The target was an Rpn family recombination-promoting nuclease/putative transposase from Oscillatoriales.

Target sequence: MNAELSQKDAEIFQKDAQIKQGLLLGIEMGLKFRFGDEAVGILSEISAINDVKLLQEIISQIYQISSTDELRKLYIE

Starting nanobody (VHH), numbered sequentially along the chain: EVQLVESGGGVVQPGGSLRLSCVASRIIVGLSTMAWYRQTPGNQRDWLATIFVLGLTDYADSVKGRFTVSRDNAKNTVYLQMNSLRPEDTALYYCRDLVFDYWGQGTLVTVSS

Co-folded model of the target and the binder:
């Protein structure tokens, strides 16, 4: 019973890491496409984010913003 | 299970160069965000460089122009080329998988004056 709950917790944690991996790849692709090399600093900041909901918001906004500064407002402020 | 093994550390004189290697198992470095850190006694680990999946790289100001991160996906290896070494670069150097938060055991670099 307790060992099964511990395994479920580990599976959820691993799923979240896999979701983060996919979101970071998509964010990297979008930022590189839209902004080229200038996006690397903001990508470094974003890679430290563990909140999957925030990462999902970031990726949804990449093609809506005019500059990387607009994107930074989602996670700095 | 996941293992990151750093190597290539050693003793070098100021102005010298070293190339560090980080060989990974149970992860594919070309599909992950990989980074290098270093640590001096009594201090936190300091971020140095990151290489992203699509090849963008970023560097801490303290090492820009002197250090270069790269990888060889066929060997599942990440490298840190360190040039123009200074005594303050003396530290234990770690590679890290930023997505799954795995760390290597570290390789020691000593720059003696």
């Amino acid at each position: 019973m307790n060992a099964e709950l511990s395994q479920k917790d580990a599976e959820i944690f691993q799923k979240d890491a896999q979701i983060k991996q996919g979101l970071l790849l998509g964010i990297e692709m979008g930022l590189k496409f839209r902004f080229g090399d200038e996006a690397v600093g903001i990508l470094s900041e974003i890679s430290a984010i563990n909140d999957v909901k925030l990462l999902q918001e970031i990726i949804s906004q990449i093609y809506q913003i005019s500059s990387t500064d607009e994107l930074r407002k989602l996670y700095i402020e | 299970e996941v293992q990151l093994v750093e190597s290539g550390g050693g003793v070098v004189q100021p102005g010298g160069s070293l190339r560090l290697s980080c060989v990974a198992s149970r992860i594919i470095v070309g599909l992950s965000t990989m980074a290098w850190y270093r640590q001096t006694p009594g201090n936190q680990r300091d971020w140095l460089a990151t290489i992203f999946v699509l090849g963008l790289t970023d560097y801490a100001d303290s090492v820009k122009g002197r250090f270069t991160v790269s990888r060889d996906n066929a060997k599942n290896t990440v490298y840190l080329q360190m040039n123009s070494l200074r005594p303050e670069d003396t530290a234990l150097y770690y590679c890290r998988d930023l997505v799954f938060d795995y760390w290597g055991q570290g390789t020691l670099v000593t720059v003696s004056s």

All structures and outcomes described here were computed from models of the binding interface, not measured.

The predicted effect of L54K, in the binder's CDR2, was weaker binding than that of the starting design. Neither molecule could be placed reliably on the target, so no contact explained the cost of exchanging a hydrophobic leucine for a charged lysine. The starting design remained the incumbent.

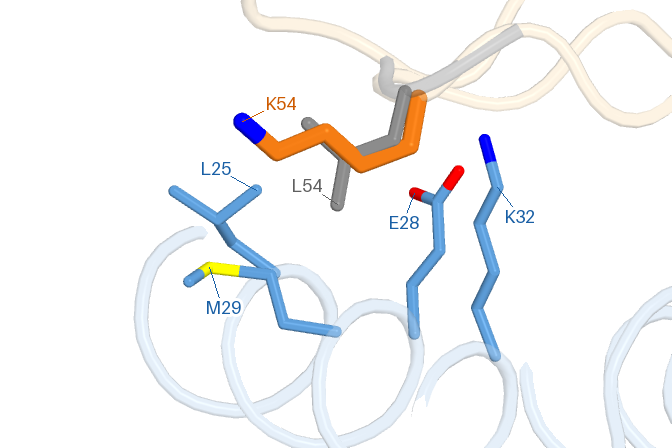
L54K beside target Leu25, Glu28, Met29 and Lys32, with the old side chain gray, the new one orange and target residues blue. Throughout, dashed lines are the polar contacts of just the one model drawn; the description keeps to bonds found in a majority of the models.

T33R, in CDR1, was predicted to make the nanobody a looser binder than the incumbent. A long, positively charged side chain replaced a small polar one, but the binding mode was uncertain both before and after, leaving the cause unknown. The substitution was dropped.

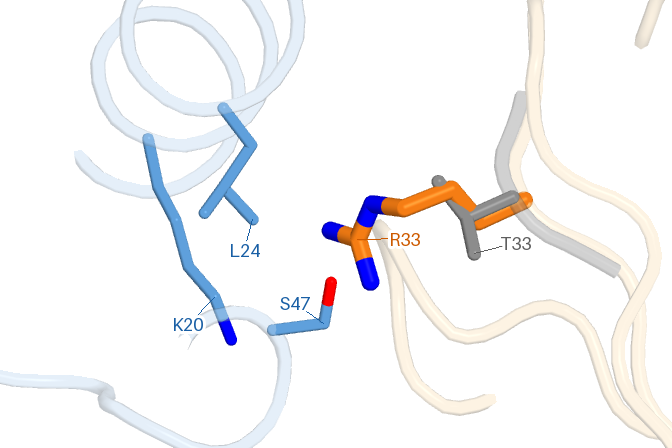
T33R with target Lys20, Leu24 and Ser47.

For T57V+F100W, the computed verdict was an improved binder. The nanobody now adopted a well-defined pose, with Val57 in CDR2 grazing target Val40 and Trp100 in CDR3 resting against target Gln14, Ala17 and Gln18. The broad indole ring may have suited this helical surface, although the contributions of the two substitutions could not be separated. Both were carried forward.

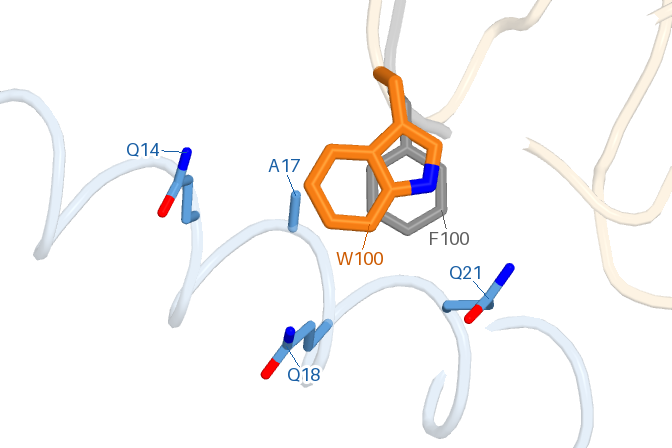
F100W with target Gln14, Ala17, Gln18 and Gln21.

Modelled engagement of the target by the S32N variant persisted essentially unchanged. In CDR1, Ser32 had only brushed target Gln21, whereas Asn32 formed a hydrogen bond to it. The new bond may merely have replaced bonds that both amides could make with water. Ser32 was retained.

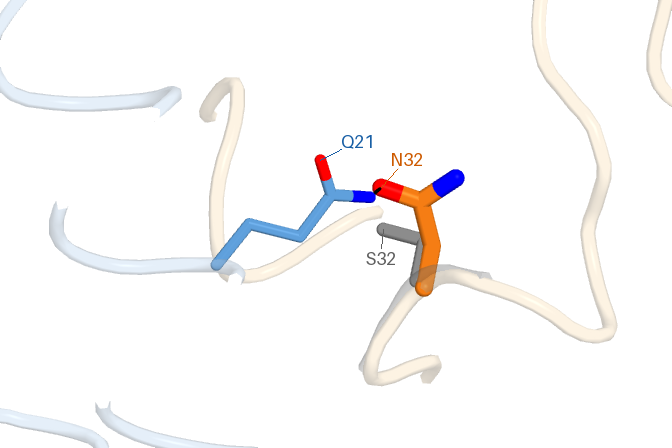
S32N with target Gln21.

The expected effect of F52W was much weaker binding. In the incumbent, Phe52 of CDR2 lay against target Glu28, Val40, Leu43, Ser44 and Ser47, bridging two helical segments. With tryptophan there, the nanobody had no dependable placement, suggesting that the site could not accommodate the larger ring. Phe52 stayed.

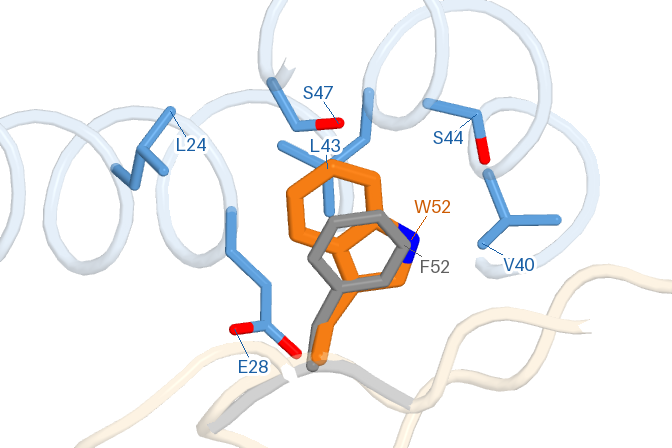
F52W superimposed on the incumbent's pose, with target Leu24, Glu28, Val40, Leu43, Ser44 and Ser47.

L98F+V99E, in CDR3, made for a far looser binder in the predictions. Leu98 had made glancing contact with target Lys20 and Ser47, and Val99 had sat against target Ala17 and Gln21, but the variant lost this defined arrangement. Added bulk at position 98, the cost of burying a carboxylate at position 99, or both could have been responsible. The pair was discarded.

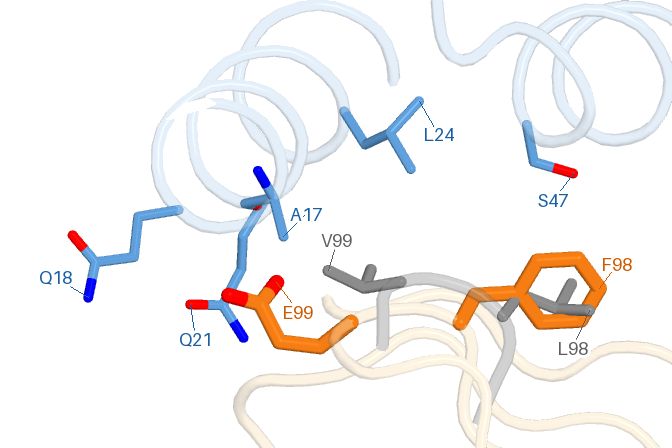
L98F+V99E superimposed on the incumbent's pose, with target Ala17, Gln18, Gln21, Leu24 and Ser47.

The F52Y variant was computed to be a severely impaired binder. Tyrosine added only a hydroxyl to the ring that had nestled against target Val40, Leu43 and their neighbours, yet no reliable complex emerged. Together with F52W, this suggested a closely fitted site that tolerated neither of the larger, more polar aromatics. Phe52 was again kept.

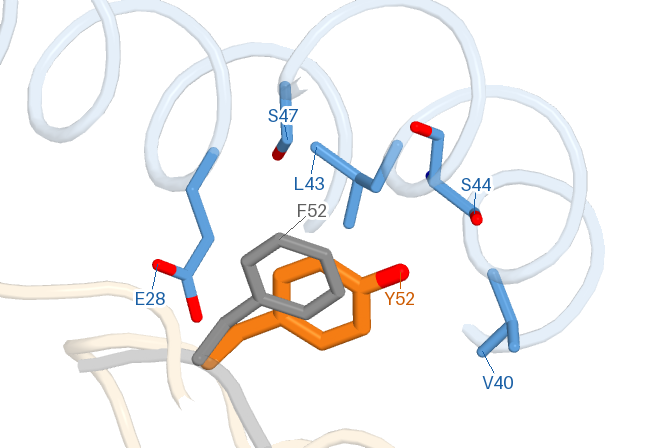
F52Y with target Glu28, Val40, Leu43, Ser44 and Ser47.

Predicted engagement by the L54F+D58K variant waned sharply. In CDR2, Leu54 had contacted target Leu25, Glu28 and Met29, with a backbone hydrogen bond to Glu28, while Asp58 had lain against target Val40 and Ser44 and hydrogen-bonded to the serine. The variant had no settled pose. A rigid ring may have fitted poorly at position 54, and lysine could not accept a hydrogen bond as aspartate could, but neither effect was isolated. The incumbent stood.

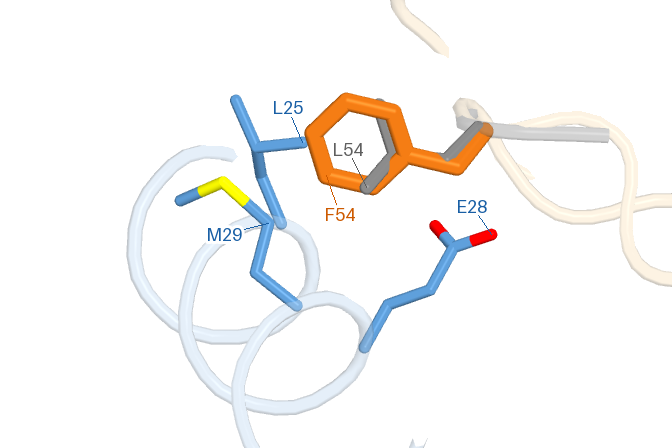
L54F superimposed on the incumbent's pose, with target Leu25, Glu28 and Met29.

The modelled effect of I28P+W100F was much weaker binding. Ile28 in CDR1 had made no consistent target contact, whereas Trp100 had covered target Gln14, Ala17 and Gln18; with both replaced, the binding mode became uncertain. Proline may have constrained CDR1 while the smaller ring offered less surface, though this variant could not apportion the loss. It was set aside.

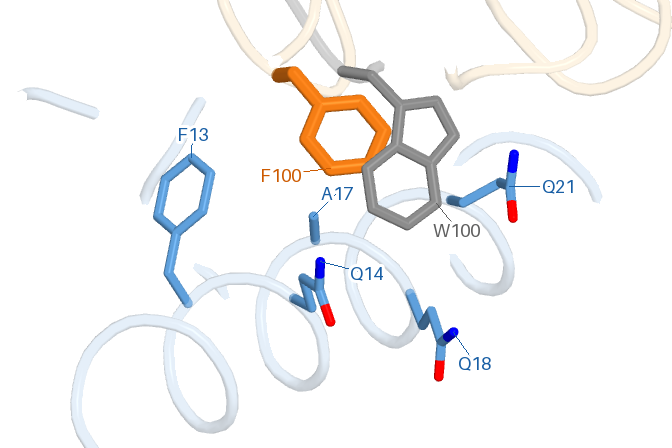
W100F with target Phe13, Gln14, Ala17, Gln18 and Gln21.

T33W was predicted to make the nanobody a tighter binder than the incumbent. Thr33 had scarcely reached target Leu24, but Trp33 pressed against Leu24, Leu43 and Ser47 and hydrogen-bonded to target Glu28. Binder Leu54 also exchanged its contact with target Leu25 for one with Lys32. The indole plausibly suited this site by combining a broad nonpolar face with a hydrogen-bond donor; arginine, tried in the starting background, had offered donors without such a face. The variant became the incumbent.

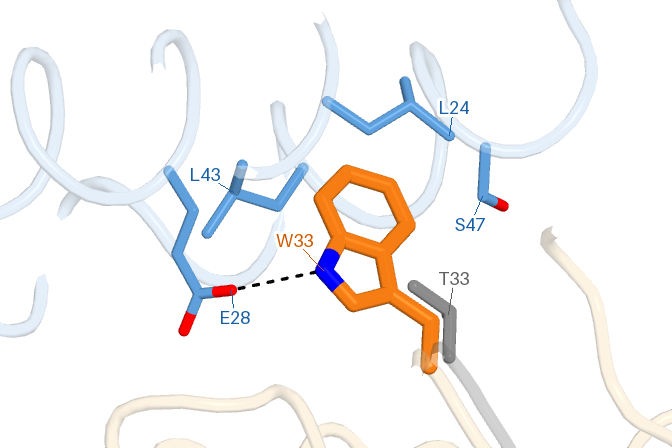
T33W with target Leu24, Glu28, Leu43 and Ser47.

For L56F, the computed verdict was a greatly impaired binder. Leu56 in CDR2 had fitted against target Lys32, Asp37 and Val40, whereas the Phe56 variant could not be positioned with confidence. Leucine probably matched the valine and the aliphatic parts of the charged residues in a way that a larger, flat ring could not. Leu56 was retained.

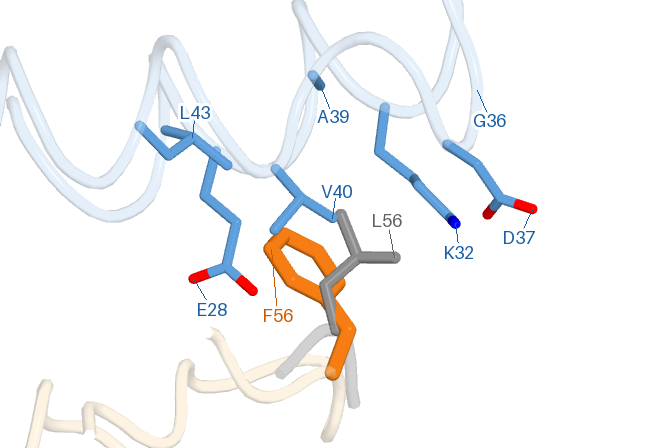
L56F with target Glu28, Lys32, Gly36, Asp37, Ala39, Val40 and Leu43.

Modelled engagement by the G55F+L56I variant fell steeply. Gly55 in CDR2 had lightly touched target Glu28, next to the contacts of Leu56 with target Lys32, Asp37 and Val40, and no convincing pose survived their replacement. The loop may have needed glycine's small size and backbone freedom, or isoleucine's branching may have spoiled the fit. Neither substitution was kept.

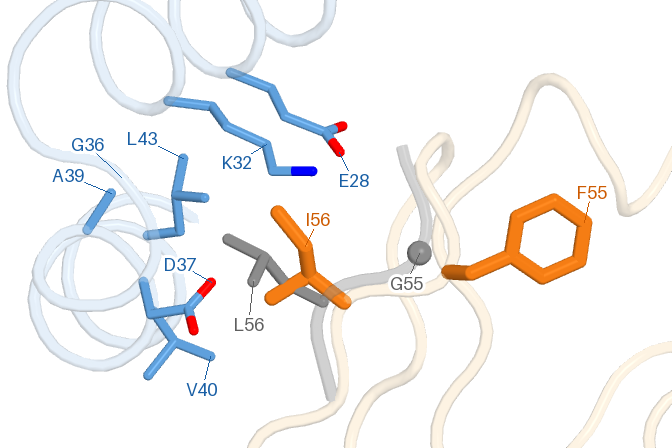
G55F+L56I superimposed on the incumbent's pose, with target Glu28, Lys32, Gly36, Asp37, Ala39, Val40 and Leu43.

The expected effect of V99M was stronger binding. Val99 in CDR3 had rested on target Gln21, and Met99 kept that contact while extending to target Leu24 and Leu25. Its longer, flexible, nonpolar side chain apparently covered a hydrophobic patch beyond valine's reach, one that the glutamate tried earlier would have suited poorly. V99M was carried forward.

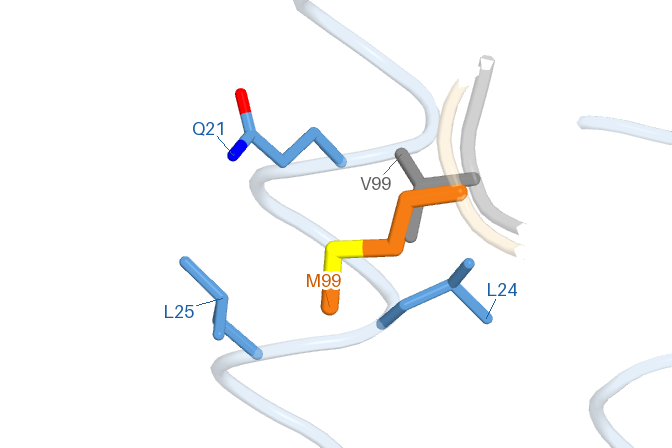
V99M with target Gln21, Leu24 and Leu25.

L31R, in CDR1, yielded a tighter predicted binder than the incumbent. The contacts did not explain the gain, since Arg31, like Leu31, only skimmed target Gln21 and Leu25. A charged side chain may simply have been better suited to the edge of the interface. The variant became the incumbent.

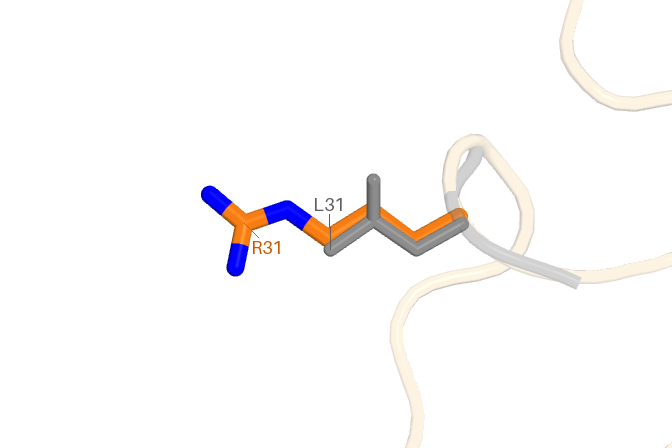
L31R, with no target residue near enough to be drawn.

The V53S variant was computed to be a roughly equivalent binder. Ser53 in CDR2 gave up valine's contact with target Leu25 but preserved the backbone hydrogen bond to target Glu28. The main chain therefore seemed to matter more here than the side chain. Val53 remained in place.

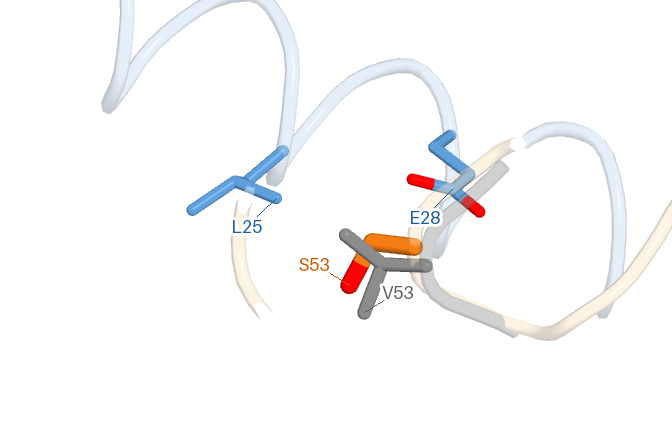
V53S with target Leu25 and Glu28.

Predicted engagement with I28P alone stayed about the same. Neither isoleucine nor proline at this CDR1 position made lasting contact with the target, and the loop appeared to tolerate proline in this background. The substitution was not adopted.

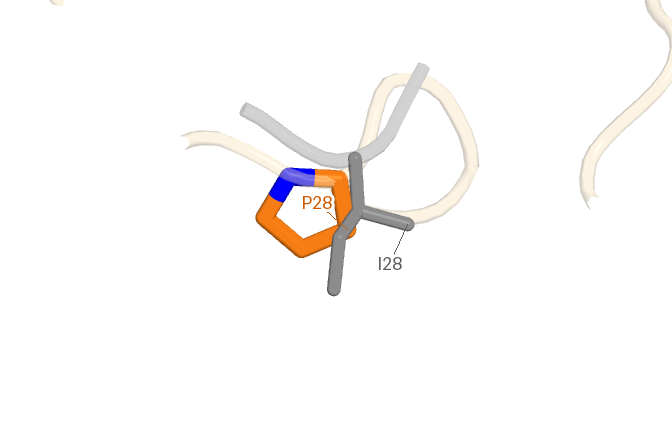
I28P, with no target residue near enough to be drawn.

The modelled effect of W100F alone was binding that was neither clearly stronger nor weaker. Trp100 had contacted target Ala17, Gln18 and Gln21, and Phe100 retained Ala17 and Gln21. Each half of the damaging I28P+W100F pair was thus tolerated separately. Either the two were harmful only together, or the substitutions acquired since had made the interface more forgiving. Trp100 was kept.

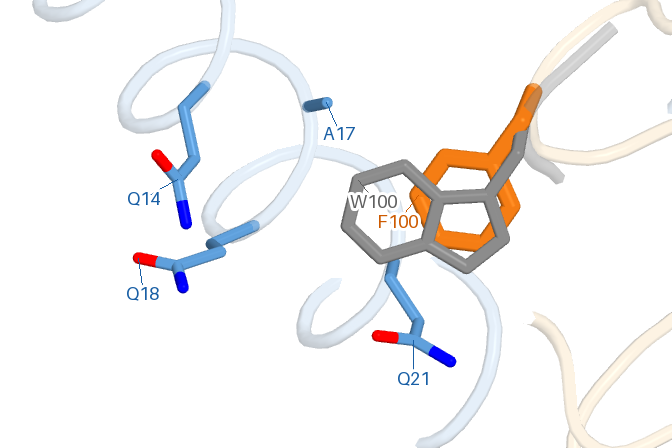
W100F with target Gln14, Ala17, Gln18 and Gln21.

The best design overall was L31R+T33W+T57V+V99M+F100W, which had a confidently modelled interface and was predicted to bind far better than the starting nanobody.

Final sequence: EVQLVESGGGVVQPGGSLRLSCVASRIIVGRSWMAWYRQTPGNQRDWLATIFVLGLVDYADSVKGRFTVSRDNAKNTVYLQMNSLRPEDTALYYCRDLMWDYWGQGTLVTVSS

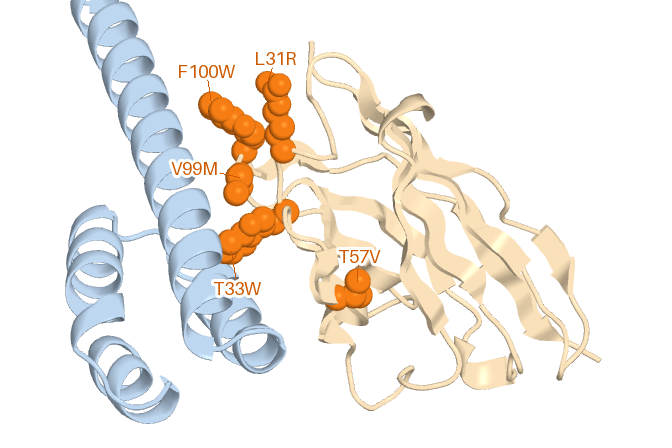
The whole final complex, with the target pale blue, the binder pale orange and side chains that differ from the start as orange spheres.

Taken together, the predictions favoured a binder that covered the target's helical surface with closely fitted nonpolar side chains and hydrogen-bonded to target Glu28 and Ser44. Much of the interface lay in CDR2, where Phe52 met target Val40, Leu43 and Ser44, Leu54 met Glu28, Met29 and Lys32, and Leu56 met Lys32, Asp37 and Val40. Binder positions 53 and 54 made backbone hydrogen bonds to target Glu28, and binder Asp58 bonded to target Ser44.

Around this core, the models preferred tryptophan at binder position 33, reaching target Leu24, Leu43 and Glu28, and methionine at 99, reaching target Leu24 and Leu25. They also preferred arginine at 31, for no evident structural reason, and accepted either tryptophan or phenylalanine at 100 in the final background. Valine at 57 was kept but never tested alone. The predictions argued against larger aromatics at 52 and phenylalanine at 56 and, on the evidence of paired substitutions only, against added bulk at 54, 55 or 98, isoleucine at 56, lysine at 58 and glutamate at 99.